# Side-chain changes in a minibinder against a non-heme iron oxygenase ferredoxin subunit

The binder covers a surface made of a proline-containing loop, neighbouring histidines and strands that carry charged side chains. This surface belongs to the ferredoxin subunit of a non-heme iron oxygenase from Pseudomonadota.

Target sequence: MSAWTDIGAAADLADSARLLAEIDGYYLQCVQVGGDLYAFEDRCTHDDAPLDDAEIEGREIICPRHGSRFCLRTGAALTPPAYEPLRIFEVRQHGDRIEVRAP

Starting minibinder, 72 residues: SHLERIFAKLKEFGLELDEEGMLEEARRLGDEEKFFERIRIMIELTPKLSEEEREELLEFLEEVVEEYRAQQ

Modelled complex:
């Protein structure tokens, strides 16, 4: 069972802010939408574009380069040109901290 | 549908998309022309196709898009 890694304060997700972290060689971001936490690799699967500034619309993140959309919950690529899913990390709030765990 | 035909053809070339998820997203967005454009970009840029495979898929895509437009 992988260990949980503290990546920041839950308060730092307020006002649509994002937490960025590195775990096991992956750069990831964590966001909160509608009270739900999502953690995923900060990399568009089409062209490796970083997603740290990508627009979030509903529960989808939109790569700024060619408009690939990904489901935040599952990582599924919902519009081309990406067709491989984002890597999803387990995420939880533990006290006032946000923790993630590699799948 | 036109997208389903495209997905089936892509699968023949080893490109397997999340068809159910993409079909649902296409209905939600309501702009199939943009979906076709994004598929064209995918075919043009993927390293998984030979040049011959790329040309065949682009030709097929154009045929399907022309049929779609004729039915609008």
């Amino acid at each position: 069972m992988s260990a949980w890694t503290d990546i920041g304060a839950a308060a730092d997700l307020a006002d649509s802010a994002r937490l960025l972290a590195e775990i096991d060689g992956y750069y990831l971001q964590c966001v909160q939408v509608g009270g739900d936490l999502y953690a995923f690799e900060d990399r568009c699967t089409h062209d490796d574009a970083p997603l740290d500034d990508a627009e979030i619309e509903g529960r989808e993140i939109i790569c700024p380069r060619h408009g690939s959309r990904f489901c935040l919950r599952t990582g599924a690529a919902l519009t081309p040109p990406a067709y491989e899913p984002l890597r999803i990390f387990e995420v939880r709030q533990h006290g006032d901290r946000i923790e993630v765990r590699a799948p | 549908s036109h997208l389903e035909r495209i997905f089936a053809k892509l699968k023949e070339f080893g490109l397997e998309l999340d068809e159910e998820g993409m079909l649902e997203e296409a209905r939600r967005l309501g702009d199939e022309e943009k979906f076709f454009e994004r598929i064209r970009i995918m075919i043009e840029l993927t390293p998984k196709l030979s040049e011959e495979e790329r040309e065949e898929l682009l030709e097929f895509l154009e045929e399907v898009v022309e049929e779609y437009r004729a039915q609008q």

All structures and binding outcomes described here come from prediction, and none has been measured. Each candidate is made from the baseline, meaning the best design so far, and is compared with it. Target residues are labelled as such, and all others belong to the binder.

## Helices 2 and 3 along the proline loop

The first candidate, M22→L, alters a helix 2 methionine that rests against target A77, L78, T79 and P80. The prediction is that it greatly reduces binding, and no reliable bound arrangement emerges. Leucine is similarly hydrophobic but shorter and branched, so it may be unable to follow the loop as flexible methionine does.

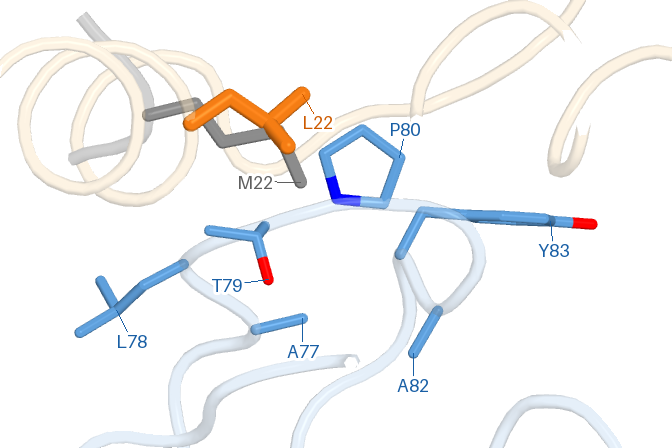
M22→L laid onto the baseline pose near target A77–P80, A82 and Y83, with the old side chain gray, the new one orange and target residues blue. The close-ups each come from a single predicted structure, whose polar contacts are dashed; the text counts only contacts that most of the models share.

E16→L/L29→Q/R38→I changes a loop glutamate that grazes target Y83, a helix 2 leucine lying against target R69 and a helix 3 arginine lying against target P80. If tested, this candidate is expected to fall far behind the baseline. Its placement on the target is uncertain. Lost packing at position 29 or 38 could contribute, but the three effects cannot be separated.

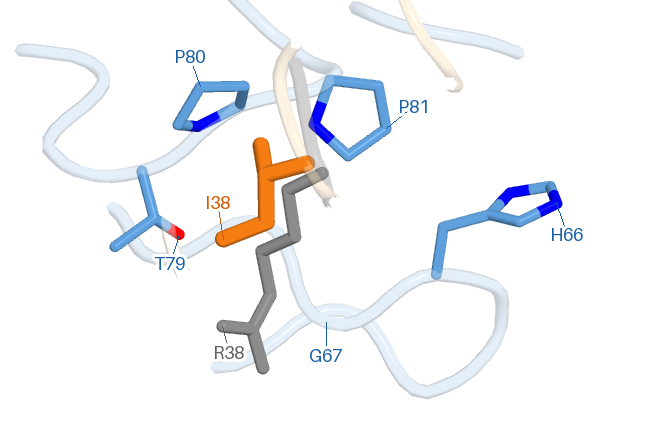
R38→I laid onto the baseline pose, with target H66, G67 and T79–P81.

In E25→K/R38→F/M42→W, the original glutamate touches target L78 near the like-charged target E60, the arginine meets target P80, and the methionine covers target P81 and Y83. The computed classification is strongly affinity-reducing, with no dependable pose. Two new aromatic groups on helix 3 might crowd the prolines, although the charge reversal on helix 2 could equally be responsible.

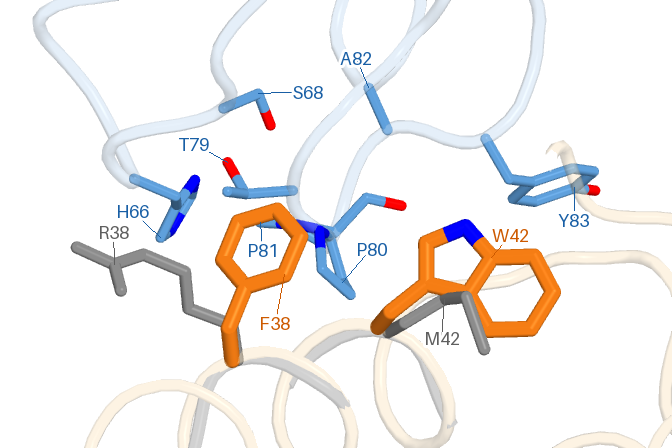
R38→F/M42→W laid onto the baseline pose, with target H66, S68 and T79–Y83.

E24→L replaces a helix 2 glutamate that has no persistent contact with the target. Set against the baseline, this variant is predicted to bind about equally well, and it is not carried forward. Leucine also finds no steady partner, which probably explains why exchanging a charge for a hydrocarbon matters so little here.

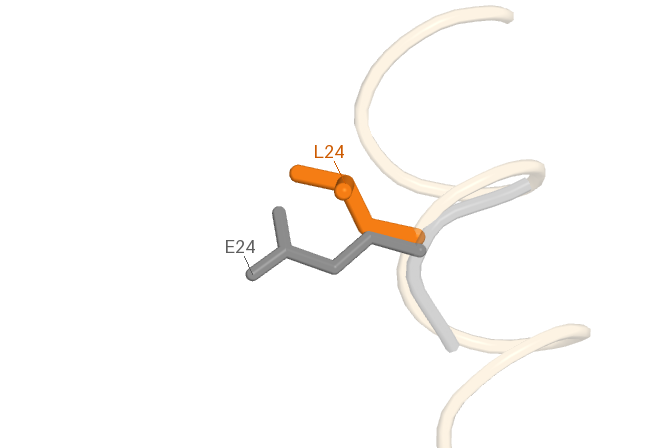
E24→L, with no target residue close enough to be drawn.

I39→V shortens a helix 3 isoleucine that sits against target P80. In brief, the predicted result is much worse, and the binder can no longer be placed with confidence. Valine keeps the branching and lacks just one carbon, suggesting that the full reach of isoleucine is needed to meet the proline ring or support neighbouring side chains.

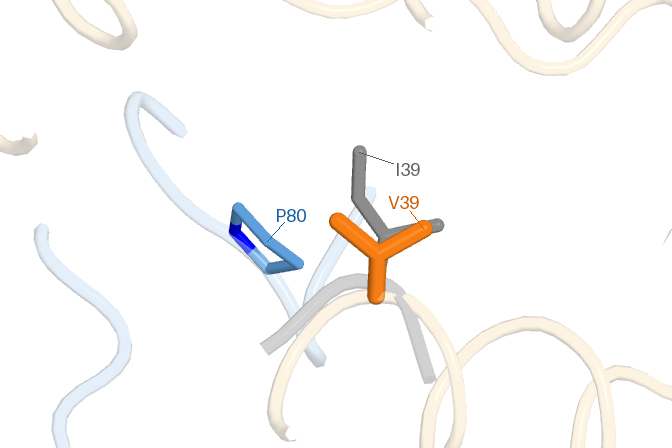
I39→V beside target P80.

M22→W puts an indole in place of the methionine that spans target A77 to P80. The change is predicted to reduce binding sharply and yields no well-defined complex. Since both leucine and the much larger tryptophan fare poorly, the site seems to need a slender, adaptable chain more than hydrophobicity alone.

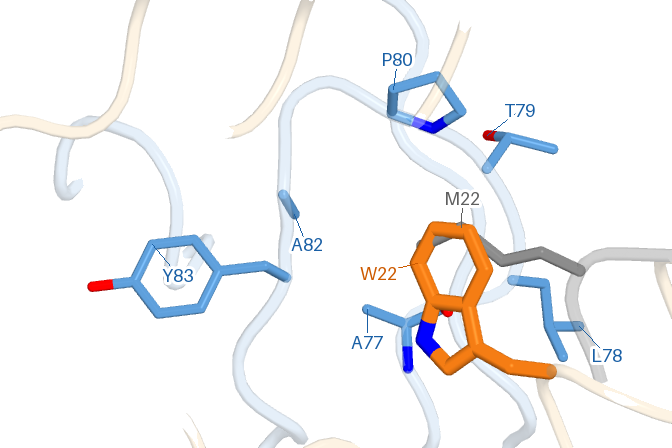
M22→W beside target A77–P80, A82 and Y83.

## Around target Y83

L15→F changes a leucine that contacts target Y83 from the loop preceding helix 2. In a test, this candidate would be expected to come out far ahead, and it becomes the baseline. F15 contacts the same tyrosine, while M22 loses its contact with target T79. The broad, rigid phenyl ring plausibly fits the tyrosine better than leucine does, improving an existing contact without adding a partner.

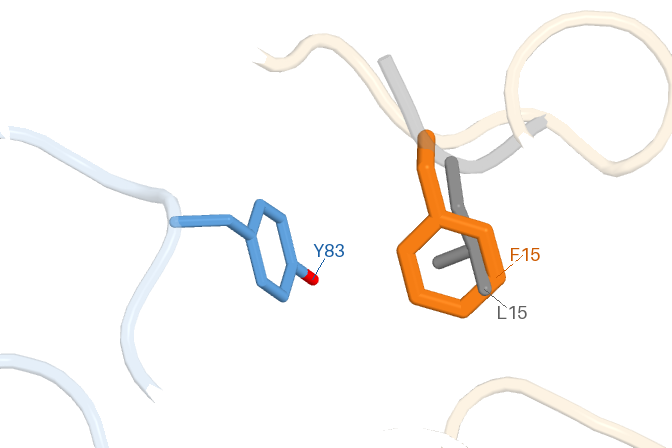
L15→F beside target Y83.

With F15 in place, M42→A trims the helix 3 methionine that lies across target P81 and Y83. It is classed as strongly affinity-reducing in the prediction, and the bound pose is unresolved. A methyl group is unlikely to span both rings, so the change probably leaves a gap in the hydrophobic part of the interface.

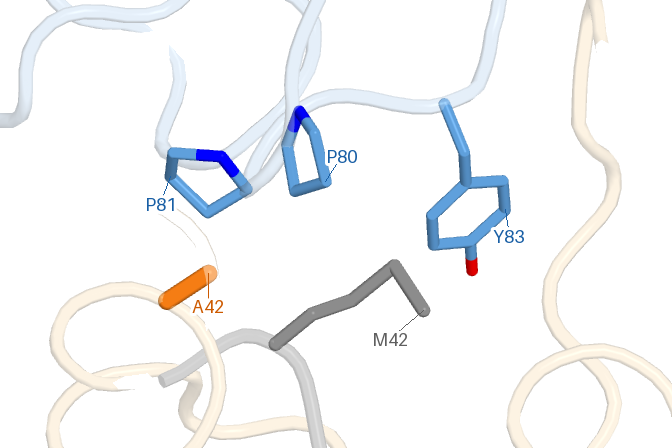
M42→A beside target P80, P81 and Y83.

## The charged strands and the adjoining loop

E25→L removes the charge from the helix 2 glutamate that touches target L78 and lies close to target E60. Relative to the baseline, the variant is modelled as a far weaker binder, with no trustworthy pose. Relieving repulsion beside a hydrophobic residue looks attractive, but target R69 is also nearby, and the carboxylate may gain more from that positive charge than it loses to the negative one.

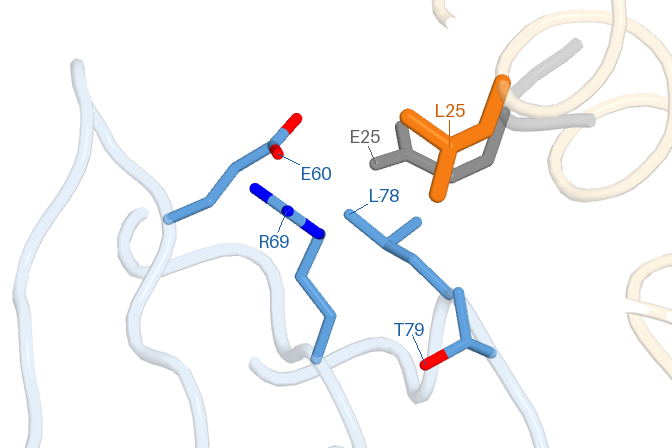
E25→L beside target E60, R69, L78 and T79.

E25→K reverses the charge of the same glutamate next to target E60 and L78, this time as a single change. The prediction can be summed up as far worse. The binder adopts a different pose, in which K25 hydrogen-bonds to the backbone of target T45, contacts target H46 and Y83, and approaches the like-charged target R43. Lysine does not pair with target E60, which suggests that the original arrangement favors an acid here.

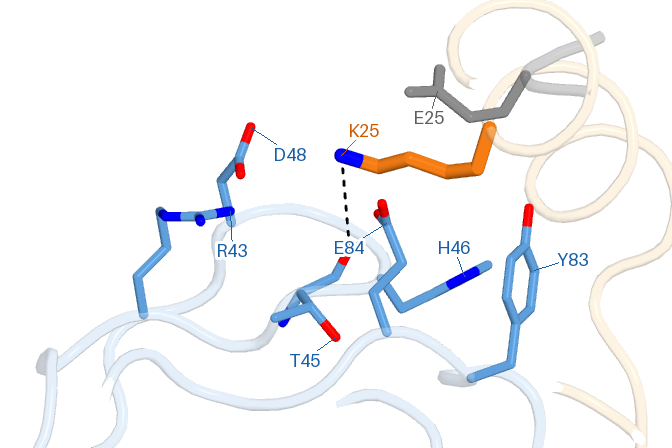
E25→K with the baseline binder laid onto the new pose, showing target R43, T45, H46, D48, Y83 and E84.

F35→Y adds a hydroxyl to the helix 3 ring that covers target T79 and P80. The computed call is reduced binding. Y35 keeps both contacts and hydrogen-bonds to the backbone of target L78. In addition, R38 gains contact with target T79 and a hydrogen bond to the backbone of target P80, and L45 settles against target H66. These gains do not explain the decline, though the cost of removing water from the hydroxyl is one possibility.

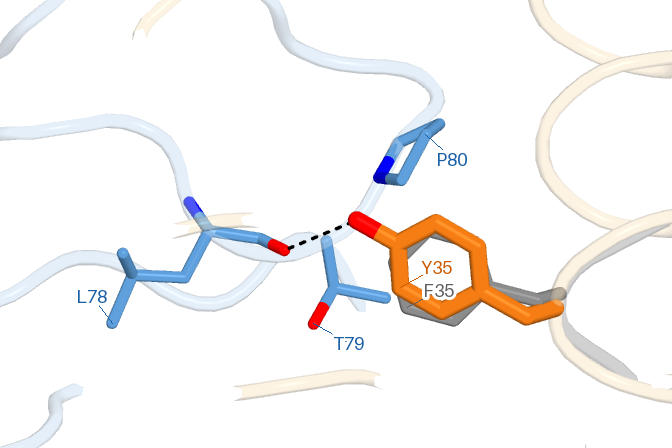
F35→Y beside target L78, T79 and P80.

L29→S puts a small polar residue where leucine leans on target R69. If tested, it is expected to trail the baseline. S29 makes no lasting contact with the target. An arginine offers a hydrocarbon stem as well as a charge, and serine is probably too short and polar to use that surface.

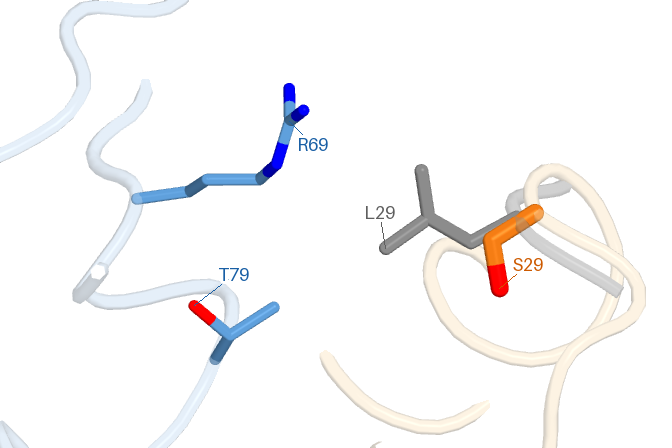
L29→S beside target R69 and T79.

## The binder loops flanking target Y83

F15→M exchanges the aromatic ring against target Y83 for a flexible thioether chain. Its predicted class is strongly affinity-reducing. M15 still touches the tyrosine, and M22 regains its contact with target T79. Leucine, methionine and phenylalanine all reach the same partner, so the advantage of phenylalanine likely lies in its flat aromatic shape.

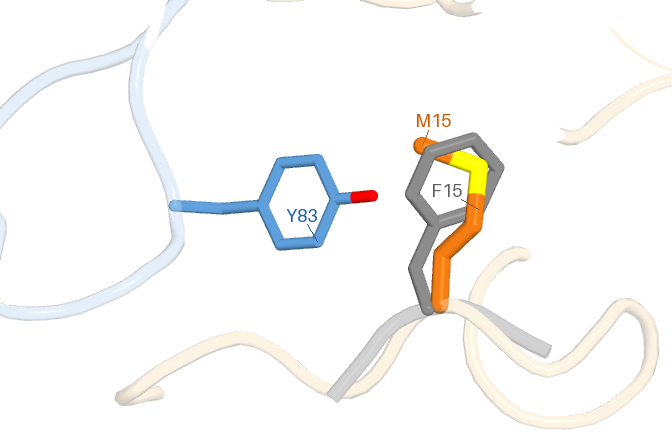
F15→M beside target Y83.

K48→W alters a lysine in the loop after helix 3. In the starting design it hydrogen-bonds to target Y83 and forms a salt bridge with target E84, but in the baseline it only brushes the tyrosine. The variant is predicted to be a much weaker binder than the baseline, and no convincing complex forms. So light a contact does not account for the loss; the indole may crowd the interface or disturb its own loop.

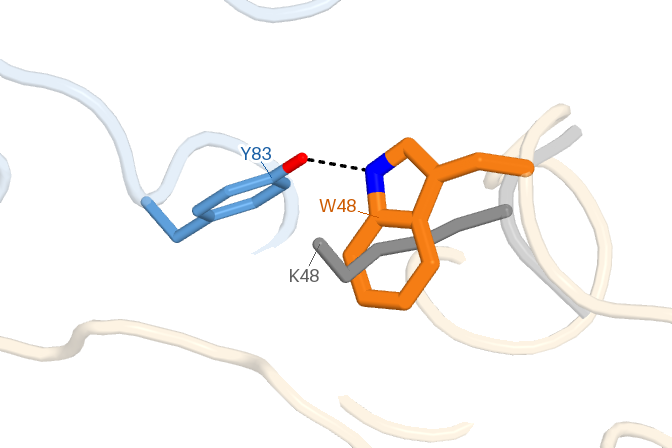
K48→W beside target Y83.

## The target prolines, histidines and neighbouring strands

F35→N replaces the ring over target T79 and P80 with a short amide. Put briefly, the modelled outcome is much worse. N35 has no stable target contact, and R38 loses its hydrogen bond to the backbone of target H66. Together with the milder decline for tyrosine, this suggests that position 35 needs a large ring and does best without a polar tip.

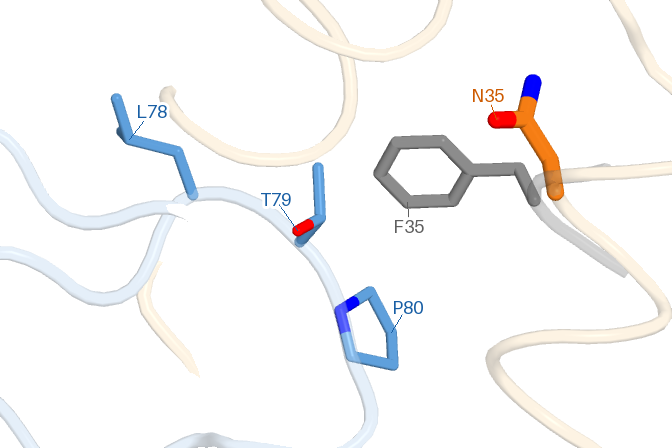
F35→N beside target L78, T79 and P80.

D18→A/R38→Q/L45→E changes one loop position and two on helix 3. D18 skims target A76, A77 and L78, and L45 lightly touches target H46 and H66. R38 hydrogen-bonds to the backbone of target H66 and lies against target G67 and P80. The combination is predicted to enhance binding, and all three changes enter the baseline.

Q38 hydrogen-bonds to the backbone of target H66, G67 and P80 while resting against target P80 and P81. E45 hydrogen-bonds to target H46, A18 stays marginal beside target A76 and A77, and E25 gains contact with target T79. Glutamine can both donate and accept hydrogen bonds, which may suit this exposed backbone, but the gain cannot be assigned to any single change.

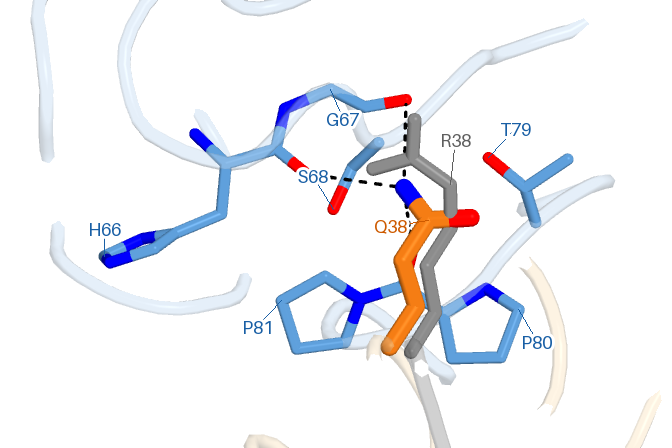
R38→Q beside target H66–S68 and T79–P81.

E25→Y replaces a glutamate that now forms a salt bridge with target R69 and lies against target R69, L78 and T79, still close to target E60. On testing, the candidate would be expected to finish far behind the baseline. Y25 retains contact with target R69 and T79 but loses the salt bridge and the contact with target L78. Elsewhere, R28 loses its salt bridge to target E57, L29 leaves target R69, and Q38 leaves target P81. As with leucine and lysine, the missing negative charge is a likely cause, and its effect appears to spread along the interface.

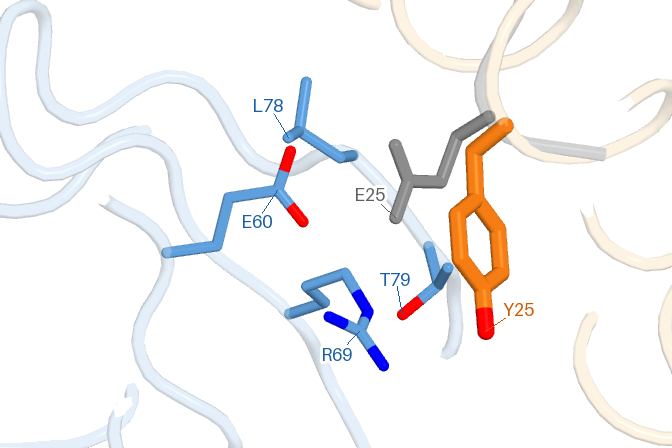
E25→Y beside target E60, R69, L78 and T79.

Q38→W substitutes an indole for the amide that bonds to the backbone of target H66, G67 and P80. The modelled classification is strongly affinity-reducing. W38 lies against target T79, P80 and P81 but makes none of those hydrogen bonds. R28 also loses its salt bridge to target E57, and I41 loses contact with target H66. Added bulk apparently cannot replace a compact polar group at this site.

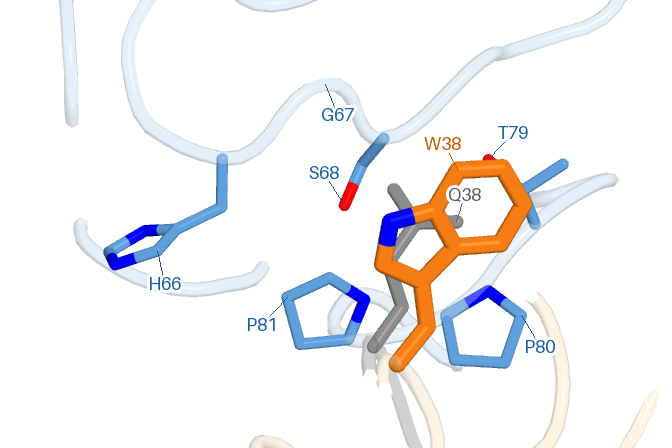
Q38→W beside target H66–S68 and T79–P81.

## The interface as a whole

The best design of the series carries L15→F/D18→A/R38→Q/L45→E. It is predicted to bind far better than the starting design, and its interface is modelled with confidence.

Final sequence: SHLERIFAKLKEFGFELAEEGMLEEARRLGDEEKFFEQIRIMIEETPKLSEEEREELLEFLEEVVEEYRAQQ

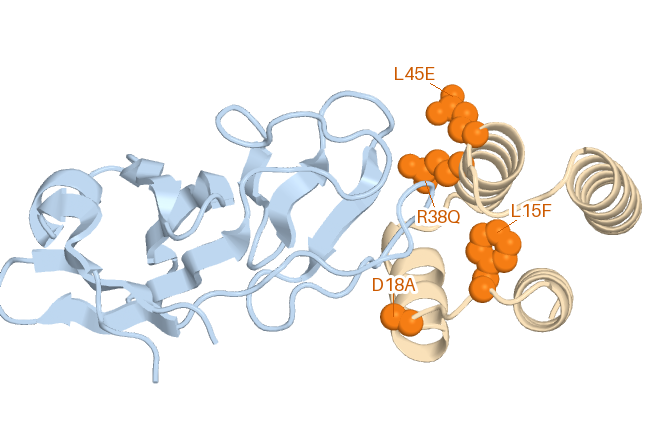
The final complex, with the target pale blue, the binder pale orange and the side chains that differ from the start as orange spheres.

The predictions favor closely fitted hydrophobic side chains along the target loop from A77 to Y83. Phenylalanine is preferred at position 15 against target Y83, methionine at 22 beside target A77 and L78, and methionine at 42 across target P81 and Y83. F35 and I39 cover target P80. L17, I41 and T46 also make contacts, although no candidate varies them.

Around this core, the predictions favor specific polar partners. Glutamine at 38 engages the target backbone and glutamate at 45 reaches target H46, with the caveat that they arrive together with A18. At the charged strands, glutamate at 25 pairs with target R69, leucine at 29 lies against the same arginine, and R28 forms salt bridges with target E57 and E60. Position 24 tolerates leucine without benefit.

The predictions argue against tryptophan at 22, 38 or 48, smaller side chains at 29, 39 or 42, polar groups at 35, and removal of the acid at 25 merely because another acid is near. Even conservative exchanges at 22 and 39 are strongly disfavored, so side chains facing the proline loop appear to need the matching shape as well as hydrophobic character.